# Tuning an antibody against a DUF985 domain protein

The surface this antibody covers is a patchwork of strands, loops and helix, with charged side chains scattered among aromatic rings and other nonpolar groups. It belongs to a DUF985 domain-containing protein from Actinomycetaceae. Every structure and outcome here is computed, and none has been confirmed by experiment.

Target sequence: MTDQLDVSTEAIGLVNSLCLEPHPEGGWFRRTWTAPAVVETEGGRRATASAILFLLDQDMEARWHVVRSDELWLWHGPGALEIQFGGTGDAPCNQPETIILGAPQVSTVNEAGTQSASPSPDQAGTPQVPTDAANPVQVLVKAGTWQRTFARDSVALATCVVSPEFTYEDWRLAENV

Starting antibody Fv, heavy-chain and light-chain variable domains: VH: EVQLQQSGAELVKPGASVKLSCTASGFTIRYNFMHWVKQRPEKGLEWIGRIFAGYNFIKYDPKFQDKATITADTSSNTAYLQLSSLTSEDTAVYYCAGQLDVAIKYWGQGTTLTVSS VL: DIQMTQSPASLSASVGETVTITCRASGNIINELAWYQQKQGKSPQLLVYNAHTLKDGVPSRFSGSGSGTQYSLKINSLQPEDFGSYYCQHSKEPPWTFGGGTKLEIK

In silico complex, binder last:
Amino acid sequence: MTDQLDVSTEAIGLVNSLCLEPHPEGGWFRRTWTAPAVVETEGGRRATASAILFLLDQDMEARWHVVRSDELWLWHGPGALEIQFGGTGDAPCNQPETIILGAPQVSTVNEAGTQSASPSPDQAGTPQVPTDAANPVQVLVKAGTWQRTFARDSVALATCVVSPEFTYEDWRLAENV
Amino acid sequence: EVQLQQSGAELVKPGASVKLSCTASGFTIRYNFMHWVKQRPEKGLEWIGRIFAGYNFIKYDPKFQDKATITADTSSNTAYLQLSSLTSEDTAVYYCAGQLDVAIKYWGQGTTLTVSS
Amino acid sequence: DIQMTQSPASLSASVGETVTITCRASGNIINELAWYQQKQGKSPQLLVYNAHTLKDGVPSRFSGSGSGTQYSLKINSLQPEDFGSYYCQHSKEPPWTFGGGTKLEIK
Repeated sequence: MTDQLDVSTEAIGLVNSLCLEPHPEGGWFRRTWTAPAVVETEGGRRATASAILFLLDQDMEARWHVVRSDELWLWHGPGALEIQFGGTGDAPCNQPETIILGAPQVSTVNEAGTQSASPSPDQAGTPQVPTDAANPVQVLVKAGTWQRTFARDSVALATCVVSPEFTYEDWRLAENV
Repeated sequence: EVQLQQSGAELVKPGASVKLSCTASGFTIRYNFMHWVKQRPEKGLEWIGRIFAGYNFIKYDPKFQDKATITADTSSNTAYLQLSSLTSEDTAVYYCAGQLDVAIKYWGQGTTLTVSS
Repeated sequence: DIQMTQSPASLSASVGETVTITCRASGNIINELAWYQQKQGKSPQLLVYNAHTLKDGVPSRFSGSGSGTQYSLKINSLQPEDFGSYYCQHSKEPPWTFGGGTKLEIK
């Protein structure tokens, strides 16, 4: 028998309709864009940006990894994504900070108050995300920050934009656990 | 120190089936693609397909779709290639090959299959 | 499916010469190309990936170049151990097709 994970029917459908393939971190992806402009980096020439579609099925993980470039996560649903930040050290830290990307709540400006949920401003130099009632729909993971991501409740789709361009030369998994 | 150890040579009759194996060490097939490649002496290398065993995600070259079945057992870290309805065209060396990042990096020693009546 | 056209099919050269092997893809493969060396009776071995990145341990006399649909492997100052067969392969999308190969014979 096999130790293969059960992939949900919803995820299989999306993988097929979006032409996705397995990612070494976990989940499924396809590169959808590479910018035509080029920049010099310490790792060599790179396009100024690249983008992928990225899919996690329920209870699947994008494992701890780090990239030399900034990575912008743009949530598409339907499930929420839990993103953990492990700092900038040699390995992910033991108590990572966490954000949930998911459906935003509709703000109300009724007589109950002047406003409802609003995002808090990020602190400078830290990939801190608001913890108020609203779910953010995007988050920036700064270059050199350890990250891992879960889809906790249902299949979730995102676009990940990496600038400068993603290459495996700029990428590292946490030591093979 | 990565090793891909393939099963021994096979001599089979036309119309039969055969299942070749490839056991990895230092290379985990649950998290990495394993490829299968055919080589006939005068045809060079032909890509058969690959499996990502952790998700049972398999792709074939269309010309092998009805000939080859790729499977894997993550608990034994072993990939398999089954070939059906054997003909003399299936006489070849078959390699398993491990993908790392964006290229095939590790190769098994090859298994010689001879189809003879 | 993307097809790889490799040339020449065979090549004979002397030690110390520089040789170039070319591959043409039927569609843009965006530098997702590898070169392999296969010595007689042995498994293939990776030389170059991403069109121009040498695998660790491969002598610097090997180099890959090209972009789009046109790619080359160059071997400077040919050595006796360089004889054998060479294959290109794209990794843009399945099937990961190989070029037809080049047999390099050293005089």

Numbering runs sequentially along each chain and follows no antibody scheme. Each round mutates the parent sequence, meaning the best design so far, and is compared with it.

1. How does heavy-chain N56G affect binding? Prediction: unfavourably. Asn56, in CDR-H2, only grazes target Gln4, yet with glycine the antibody has no reliable pose. So slight a contact hardly explains the loss, though glycine may loosen the loop. The parent sequence stays.

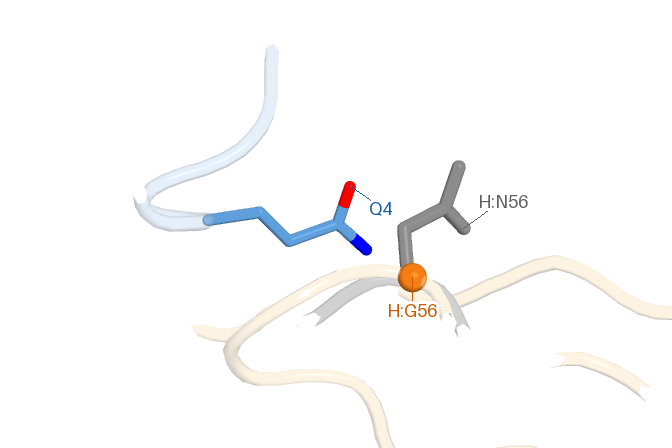
Heavy-chain N56G laid onto the parent pose near target Gln4, with the old side chain gray, the new one orange and target residues blue. These views use one predicted model apiece and draw its polar contacts as dashes; the text counts only contacts that most of the models share.

2. Do heavy-chain G54R and V102H improve, impair or maintain binding? Prediction: they likely maintain it. Gly54 in CDR-H2 hydrogen-bonds backbone to backbone with target Leu5, whereas Arg54 sits near the like charge of target Arg63. In CDR-H3, Val102 rests against target Tyr168, while His102 only brushes target Glu21, Phe29 and Arg31. The pose shifts, bringing heavy-chain Leu100 onto Tyr168 and the light chain onto target Thr32 and Thr34, which may offset the losses. Neither mutation is kept.

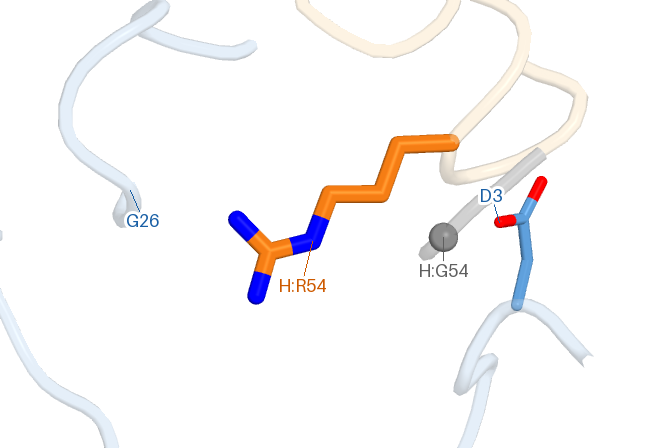
Heavy-chain G54R with target Asp3 and Gly26.

3. What is the expected effect of heavy-chain F33L? Prediction: diminished binding. Phe33 in CDR-H1 lies against target Pro22, and leucine leaves the pose uncertain. A flat aromatic face suits a proline ring, and a smaller, branched side chain probably covers it less well. Phe33 stays.

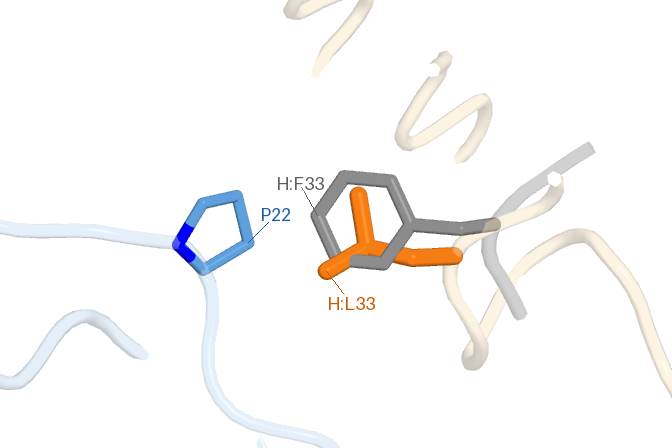
Heavy-chain F33L with target Pro22.

4. Do heavy-chain F33W and F57H tend to improve or spoil binding? Prediction: they tend to spoil it. In the parent sequence both phenylalanines touch target Pro22, and Phe57 in CDR-H2 also meets target Glu21 and Trp28. The variant has no dependable pose. Tryptophan may be too bulky or histidine too polar, but their effects cannot be separated. Both are dropped.

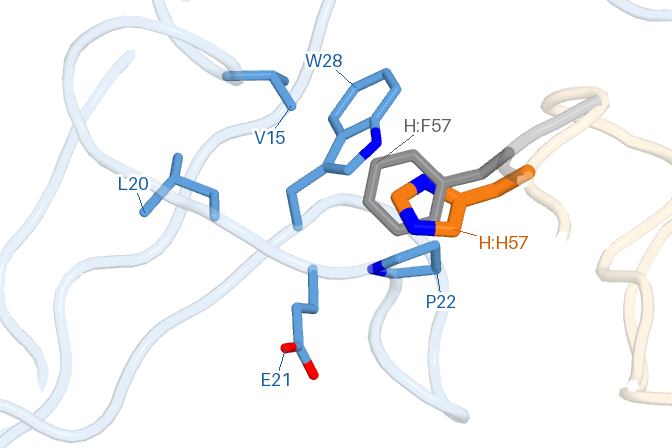
Heavy-chain F57H with target Val15, Leu20, Glu21, Pro22 and Trp28.

5. Would you expect heavy-chain F33Y and Y55I to help engage the target? Prediction: no, they should hinder engagement. Tyr55 in CDR-H2 nestles among target Leu5, Pro22, Gly27, Trp28 and Met60, and hydrogen-bonds to the Gly27 backbone. Isoleucine has neither its ring nor its hydroxyl, while Tyr33 adds a hydroxyl to the ring that meets Pro22. Either could account for the lack of a convincing pose, and neither is kept.

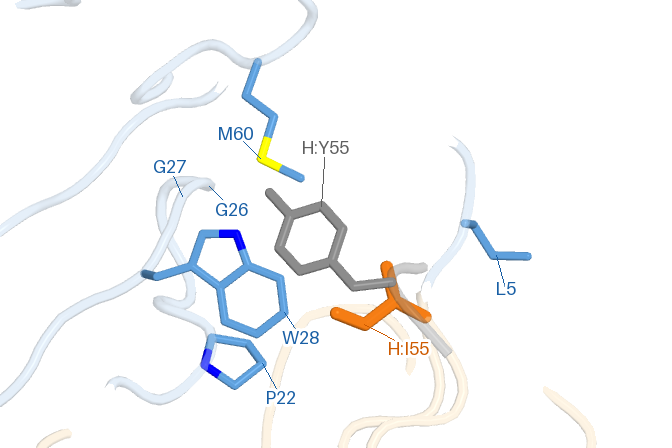
Heavy-chain Y55I with target Leu5, Pro22, Gly27, Trp28 and Met60.

6. What do heavy-chain F52L and N56V do to binding? Prediction: binding suffers. Phe52 in CDR-H2 is another ring against target Pro22, while Asn56 lies at the margin by target Gln4. With leucine and valine, no pose is well supported. Losing the ring is a plausible cause, but Asn56 is sensitive on its own in round 1. The parent sequence stands.

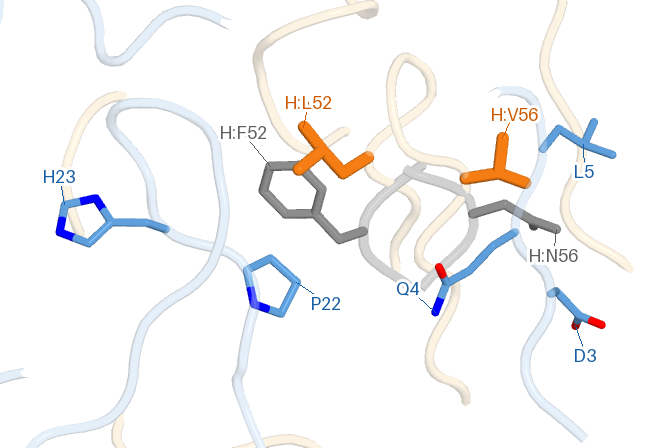
Heavy-chain F52L and N56V with target Gln4, Leu5, Pro22 and His23.

7. Are heavy-chain A53H and Y55P likely to improve, impair or maintain binding? Prediction: they likely impair it. Ala53 in CDR-H2 just reaches target Gln4, and histidine adds bulk there. Proline removes the Tyr55 ring and its hydrogen bond to target Gly27, and constrains the backbone. The pose becomes unreliable, with the blame unassigned, and both mutations are discarded.

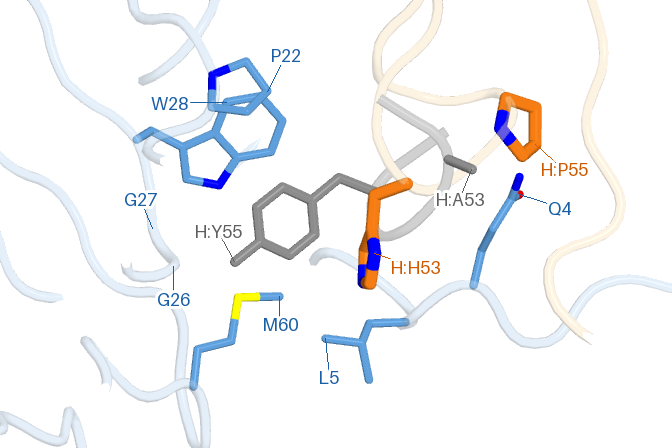
Heavy-chain Y55P and A53H laid onto the parent pose, with target Gln4, Pro22, Gly27, Trp28 and Met60.

8. What should we expect from heavy-chain F52G and F57L? Prediction: weaker binding. Both original rings press on target Pro22. Glycine removes one side chain entirely and leucine shrinks the other, and the antibody finds no clear placement. Stripping aromatic cover from the proline is a reasonable explanation. Both phenylalanines remain.

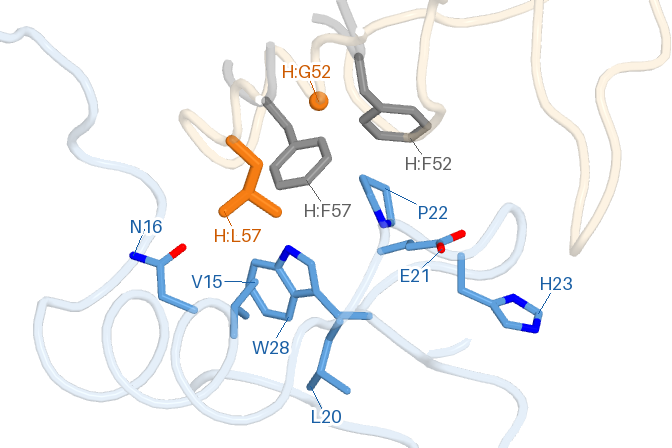
Heavy-chain F57L and F52G with target Leu20, Glu21, Pro22 and Trp28.

9. Do heavy-chain Y31R and A53P tend to improve or spoil binding? Prediction: they tend to improve it. Tyr31 in CDR-H1 leans on target Arg63, so Arg31 puts two positive charges close together. Pro53 gives up the faint contact with target Gln4. These changes do not explain the gain, but the pose also shifts. Heavy-chain Asp101 now hydrogen-bonds to the backbone of target Tyr168, and light-chain Ile30 touches target Arg31 and makes a backbone hydrogen bond to target Thr34. The benefit may be indirect, perhaps through loop shape. Both mutations enter the parent sequence.

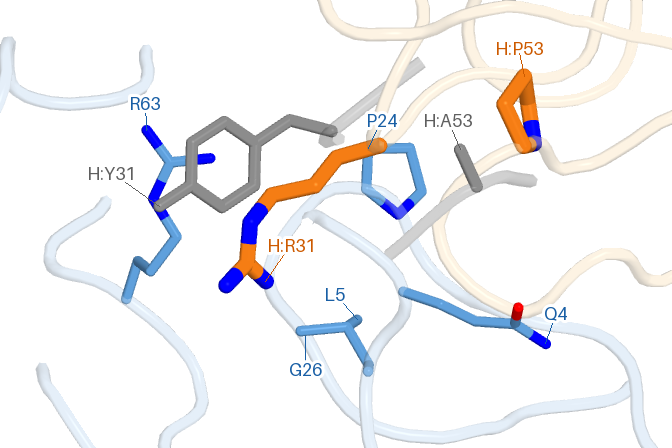
Heavy-chain Y31R and A53P with target Gln4, Leu5, Pro24 and Arg63.

10. Would you expect heavy-chain R31E to help? Prediction: no, engagement seems unaffected. Glutamate turns the like-charge pairing with target Arg63 into a salt bridge, and light-chain His52 picks up target Ala47. Charge at this position apparently matters little, perhaps because water screens it. Arg31 is retained.

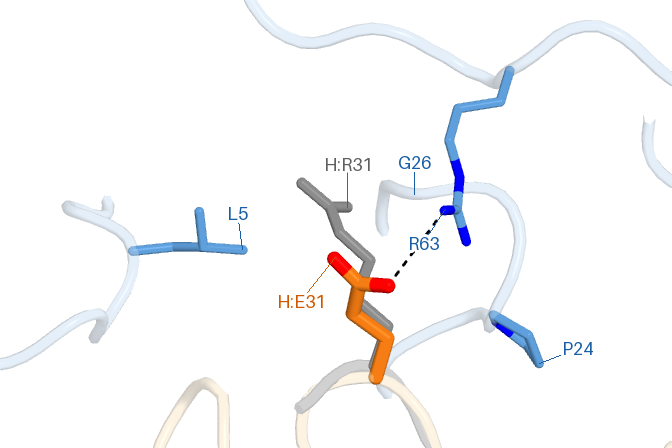
Heavy-chain R31E with target Leu5, Pro24, Gly26 and Arg63.

11. How do heavy-chain R31Q and F52L affect binding? Prediction: very unfavourably. Glutamine removes the positive charge beside target Arg63, leucine removes a ring from target Pro22, and no trustworthy pose remains. Since position 31 tolerates a charge reversal and F52L also appears in round 6, suspicion falls on the leucine, though it is not tested alone. Neither is kept.

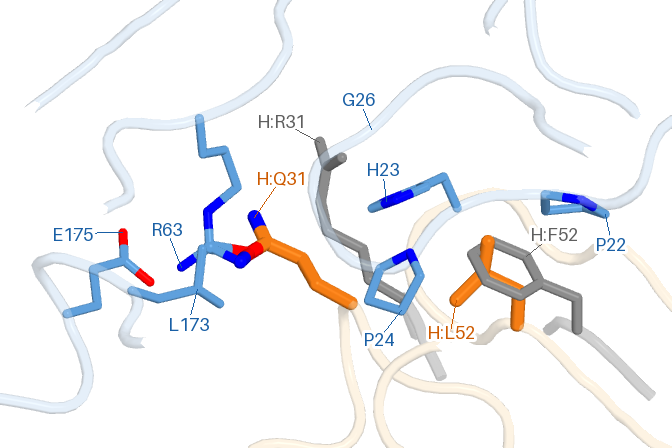
Heavy-chain R31Q and F52L with target Pro22, Pro24, Arg63 and Glu175.

12. Do heavy-chain N32L and D101H improve, impair or maintain binding? Prediction: they likely impair it severely. Asn32 in CDR-H1 skims target Pro24. Asp101 in CDR-H3 lies against target Phe166 and Tyr168 and hydrogen-bonds to the Tyr168 backbone. The variant has no credible pose. Histidine may fit poorly where the acid sits, or leucine may disturb CDR-H1. The parent sequence is unchanged.

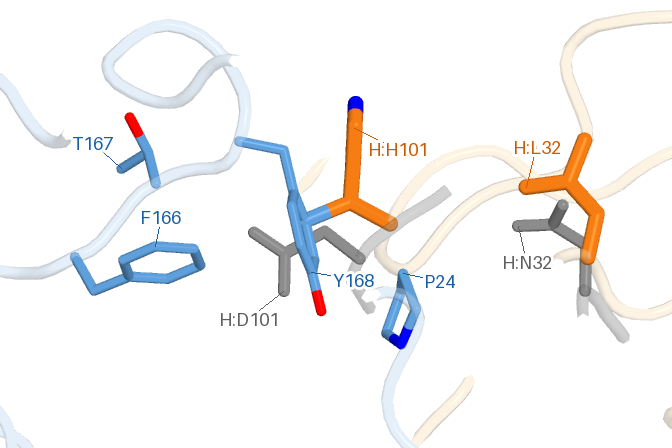
Heavy-chain D101H and N32L with target Pro24, Phe166, Thr167 and Tyr168.

13. What is the expected effect of heavy-chain D101E? Prediction: enhanced binding. Glutamate keeps the charge and adds a methylene group. It gives up target Phe166 and the backbone hydrogen bond, but lies against target Tyr168 and Trp171. The pose shifts, settling heavy-chain Tyr55 onto target Met60 and heavy-chain Val102 onto Tyr168. Heavy-chain Arg30 leaves target Leu5, and light-chain Ile30 loses its round 9 contacts. The longer reach seems to fit this aromatic patch better, and Glu101 is carried forward.

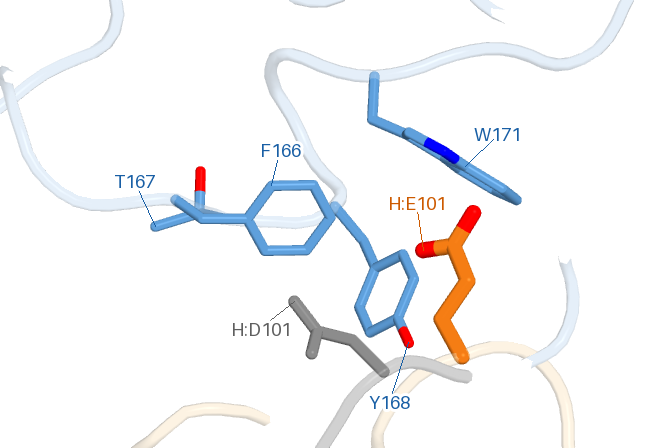
Heavy-chain D101E with target Phe166, Thr167, Tyr168 and Trp171.

14. Do heavy-chain F57K and light-chain Y49E tend to improve or spoil binding? Prediction: they tend to spoil it. Phe57 covers target Glu21 and Pro22, while Lys57 still touches Pro22 and hydrogen-bonds to the backbone of target Leu20. Light-chain Tyr49, a framework residue, grazes target Glu169, but Glu49 holds no lasting contact. Heavy-chain Lys59 gains a salt bridge to Glu21, among other new contacts, yet these do not compensate. The lost Phe57 ring or an acid placed near Glu169 may be responsible. Both mutations are dropped.

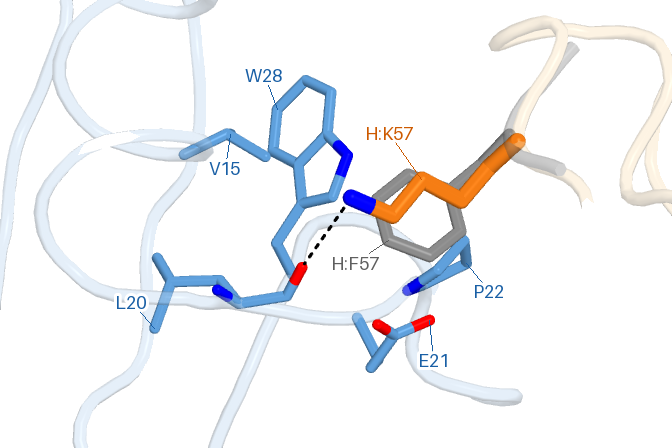
Heavy-chain F57K with target Leu20, Glu21, Pro22 and Trp28.

15. Would you expect heavy-chain G54N and F57R to help? Prediction: no, they should hinder engagement. Gly54 lightly touches target Gln4 and Leu5, and Asn54 only Leu5. Arg57 stays on target Pro22, hydrogen-bonds to target Asn16 and the Leu20 backbone, and forms a salt bridge with target Glu21, as does heavy-chain Lys59. Polar bonds must repay the cost of shedding water and may be worth less here than the ring, although Asn54 could also strain the loop. The parent sequence stays.

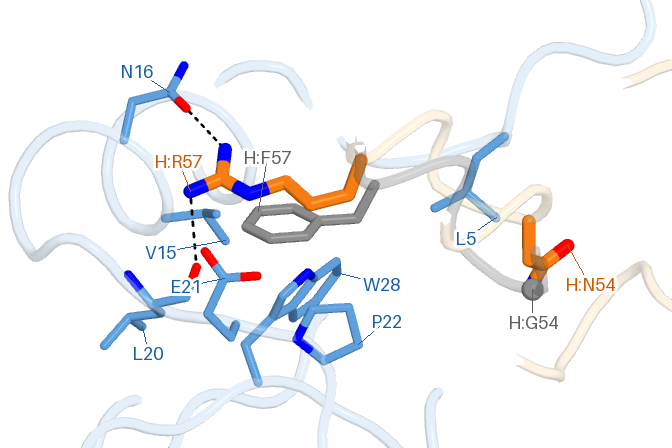
Heavy-chain F57R and G54N with target Leu5, Asn16, Leu20, Glu21 and Pro22.

16. What do heavy-chain R30S and light-chain P94Y do to binding? Prediction: binding improves. In CDR-H1, Ser30 trades the arginine's salt bridge with target Asp3 for a glancing contact with target Met1. In CDR-L3, Pro94 hardly reaches target Glu21, whereas Tyr94 both lies against it and hydrogen-bonds to it. That contact plausibly outweighs a bridge to the target's N-terminal end, but neither mutation is tested alone. Both join the parent sequence.

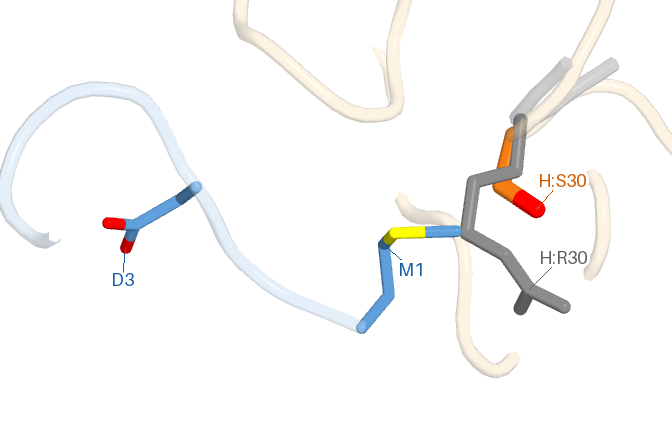
Heavy-chain R30S with target Met1 and Asp3.

17. Are heavy-chain S30G and light-chain T53L likely to improve, impair or maintain binding? Prediction: they likely impair it. Gly30 loses the serine's light touch on target Met1. In CDR-L2, Thr53 skims target Glu169, and Leu53 skims both it and target Arg45. Such small changes do not clearly explain the result, though a looser loop or a nonpolar group among charges could contribute. Neither is kept.

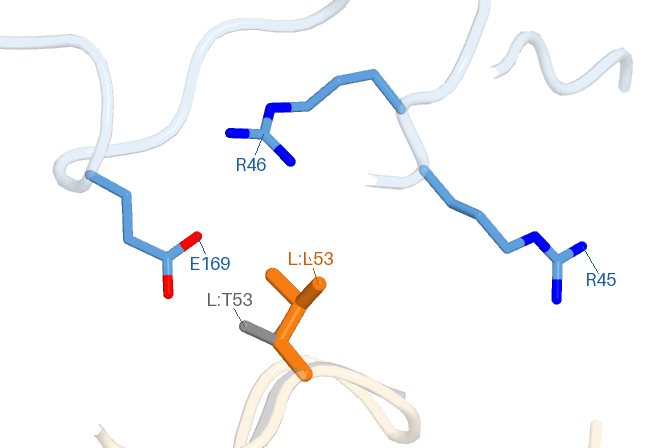
Light-chain T53L with target Arg45, Arg46 and Glu169, the parent antibody laid onto the new pose.

The best design comes from round 16 and carries heavy-chain R30S, Y31R, A53P and D101E with light-chain P94Y. It is predicted to bind far better than the starting antibody, and its modelled interface is a confident one.

Final sequence: VH: EVQLQQSGAELVKPGASVKLSCTASGFTISRNFMHWVKQRPEKGLEWIGRIFPGYNFIKYDPKFQDKATITADTSSNTAYLQLSSLTSEDTAVYYCAGQLEVAIKYWGQGTTLTVSS VL: DIQMTQSPASLSASVGETVTITCRASGNIINELAWYQQKQGKSPQLLVYNAHTLKDGVPSRFSGSGSGTQYSLKINSLQPEDFGSYYCQHSKEYPWTFGGGTKLEIK

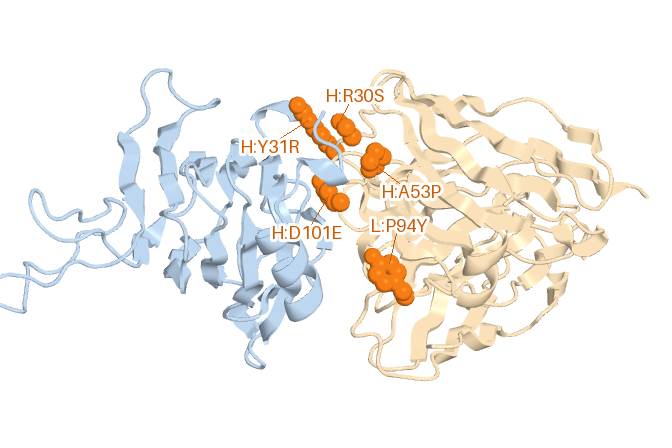
The whole final complex, with the target pale blue, the antibody pale orange and side chains that differ from the start as orange spheres.

So what does this target want? The predictions favor aromatic cover around target Pro22, supplied by heavy-chain Phe33, Phe52, Tyr55 and Phe57. Tyr55 also reaches target Trp28 and Met60 and hydrogen-bonds to the Gly27 backbone. Next door, target Glu21 is well served by a salt bridge from heavy-chain Arg50 and by the ring and hydroxyl of light-chain Tyr94. At target Tyr168 and Trp171, the predictions favor glutamate over aspartate at heavy-chain 101, with Val102 alongside on Tyr168.

The edges look more forgiving of charge. Heavy-chain Arg31 ends up against target Arg63 with a salt bridge to target Glu175, but glutamate does about as well when tried, and the best design manages without the bridge to target Asp3.

The predictions argue against replacing the rings around Pro22, even with other aromatics or with residues that add polar bonds. Every such variant fares worse, although only F33L is tested alone. They also argue against glycine at heavy-chain 56, a reminder that a residue can matter while scarcely meeting the target.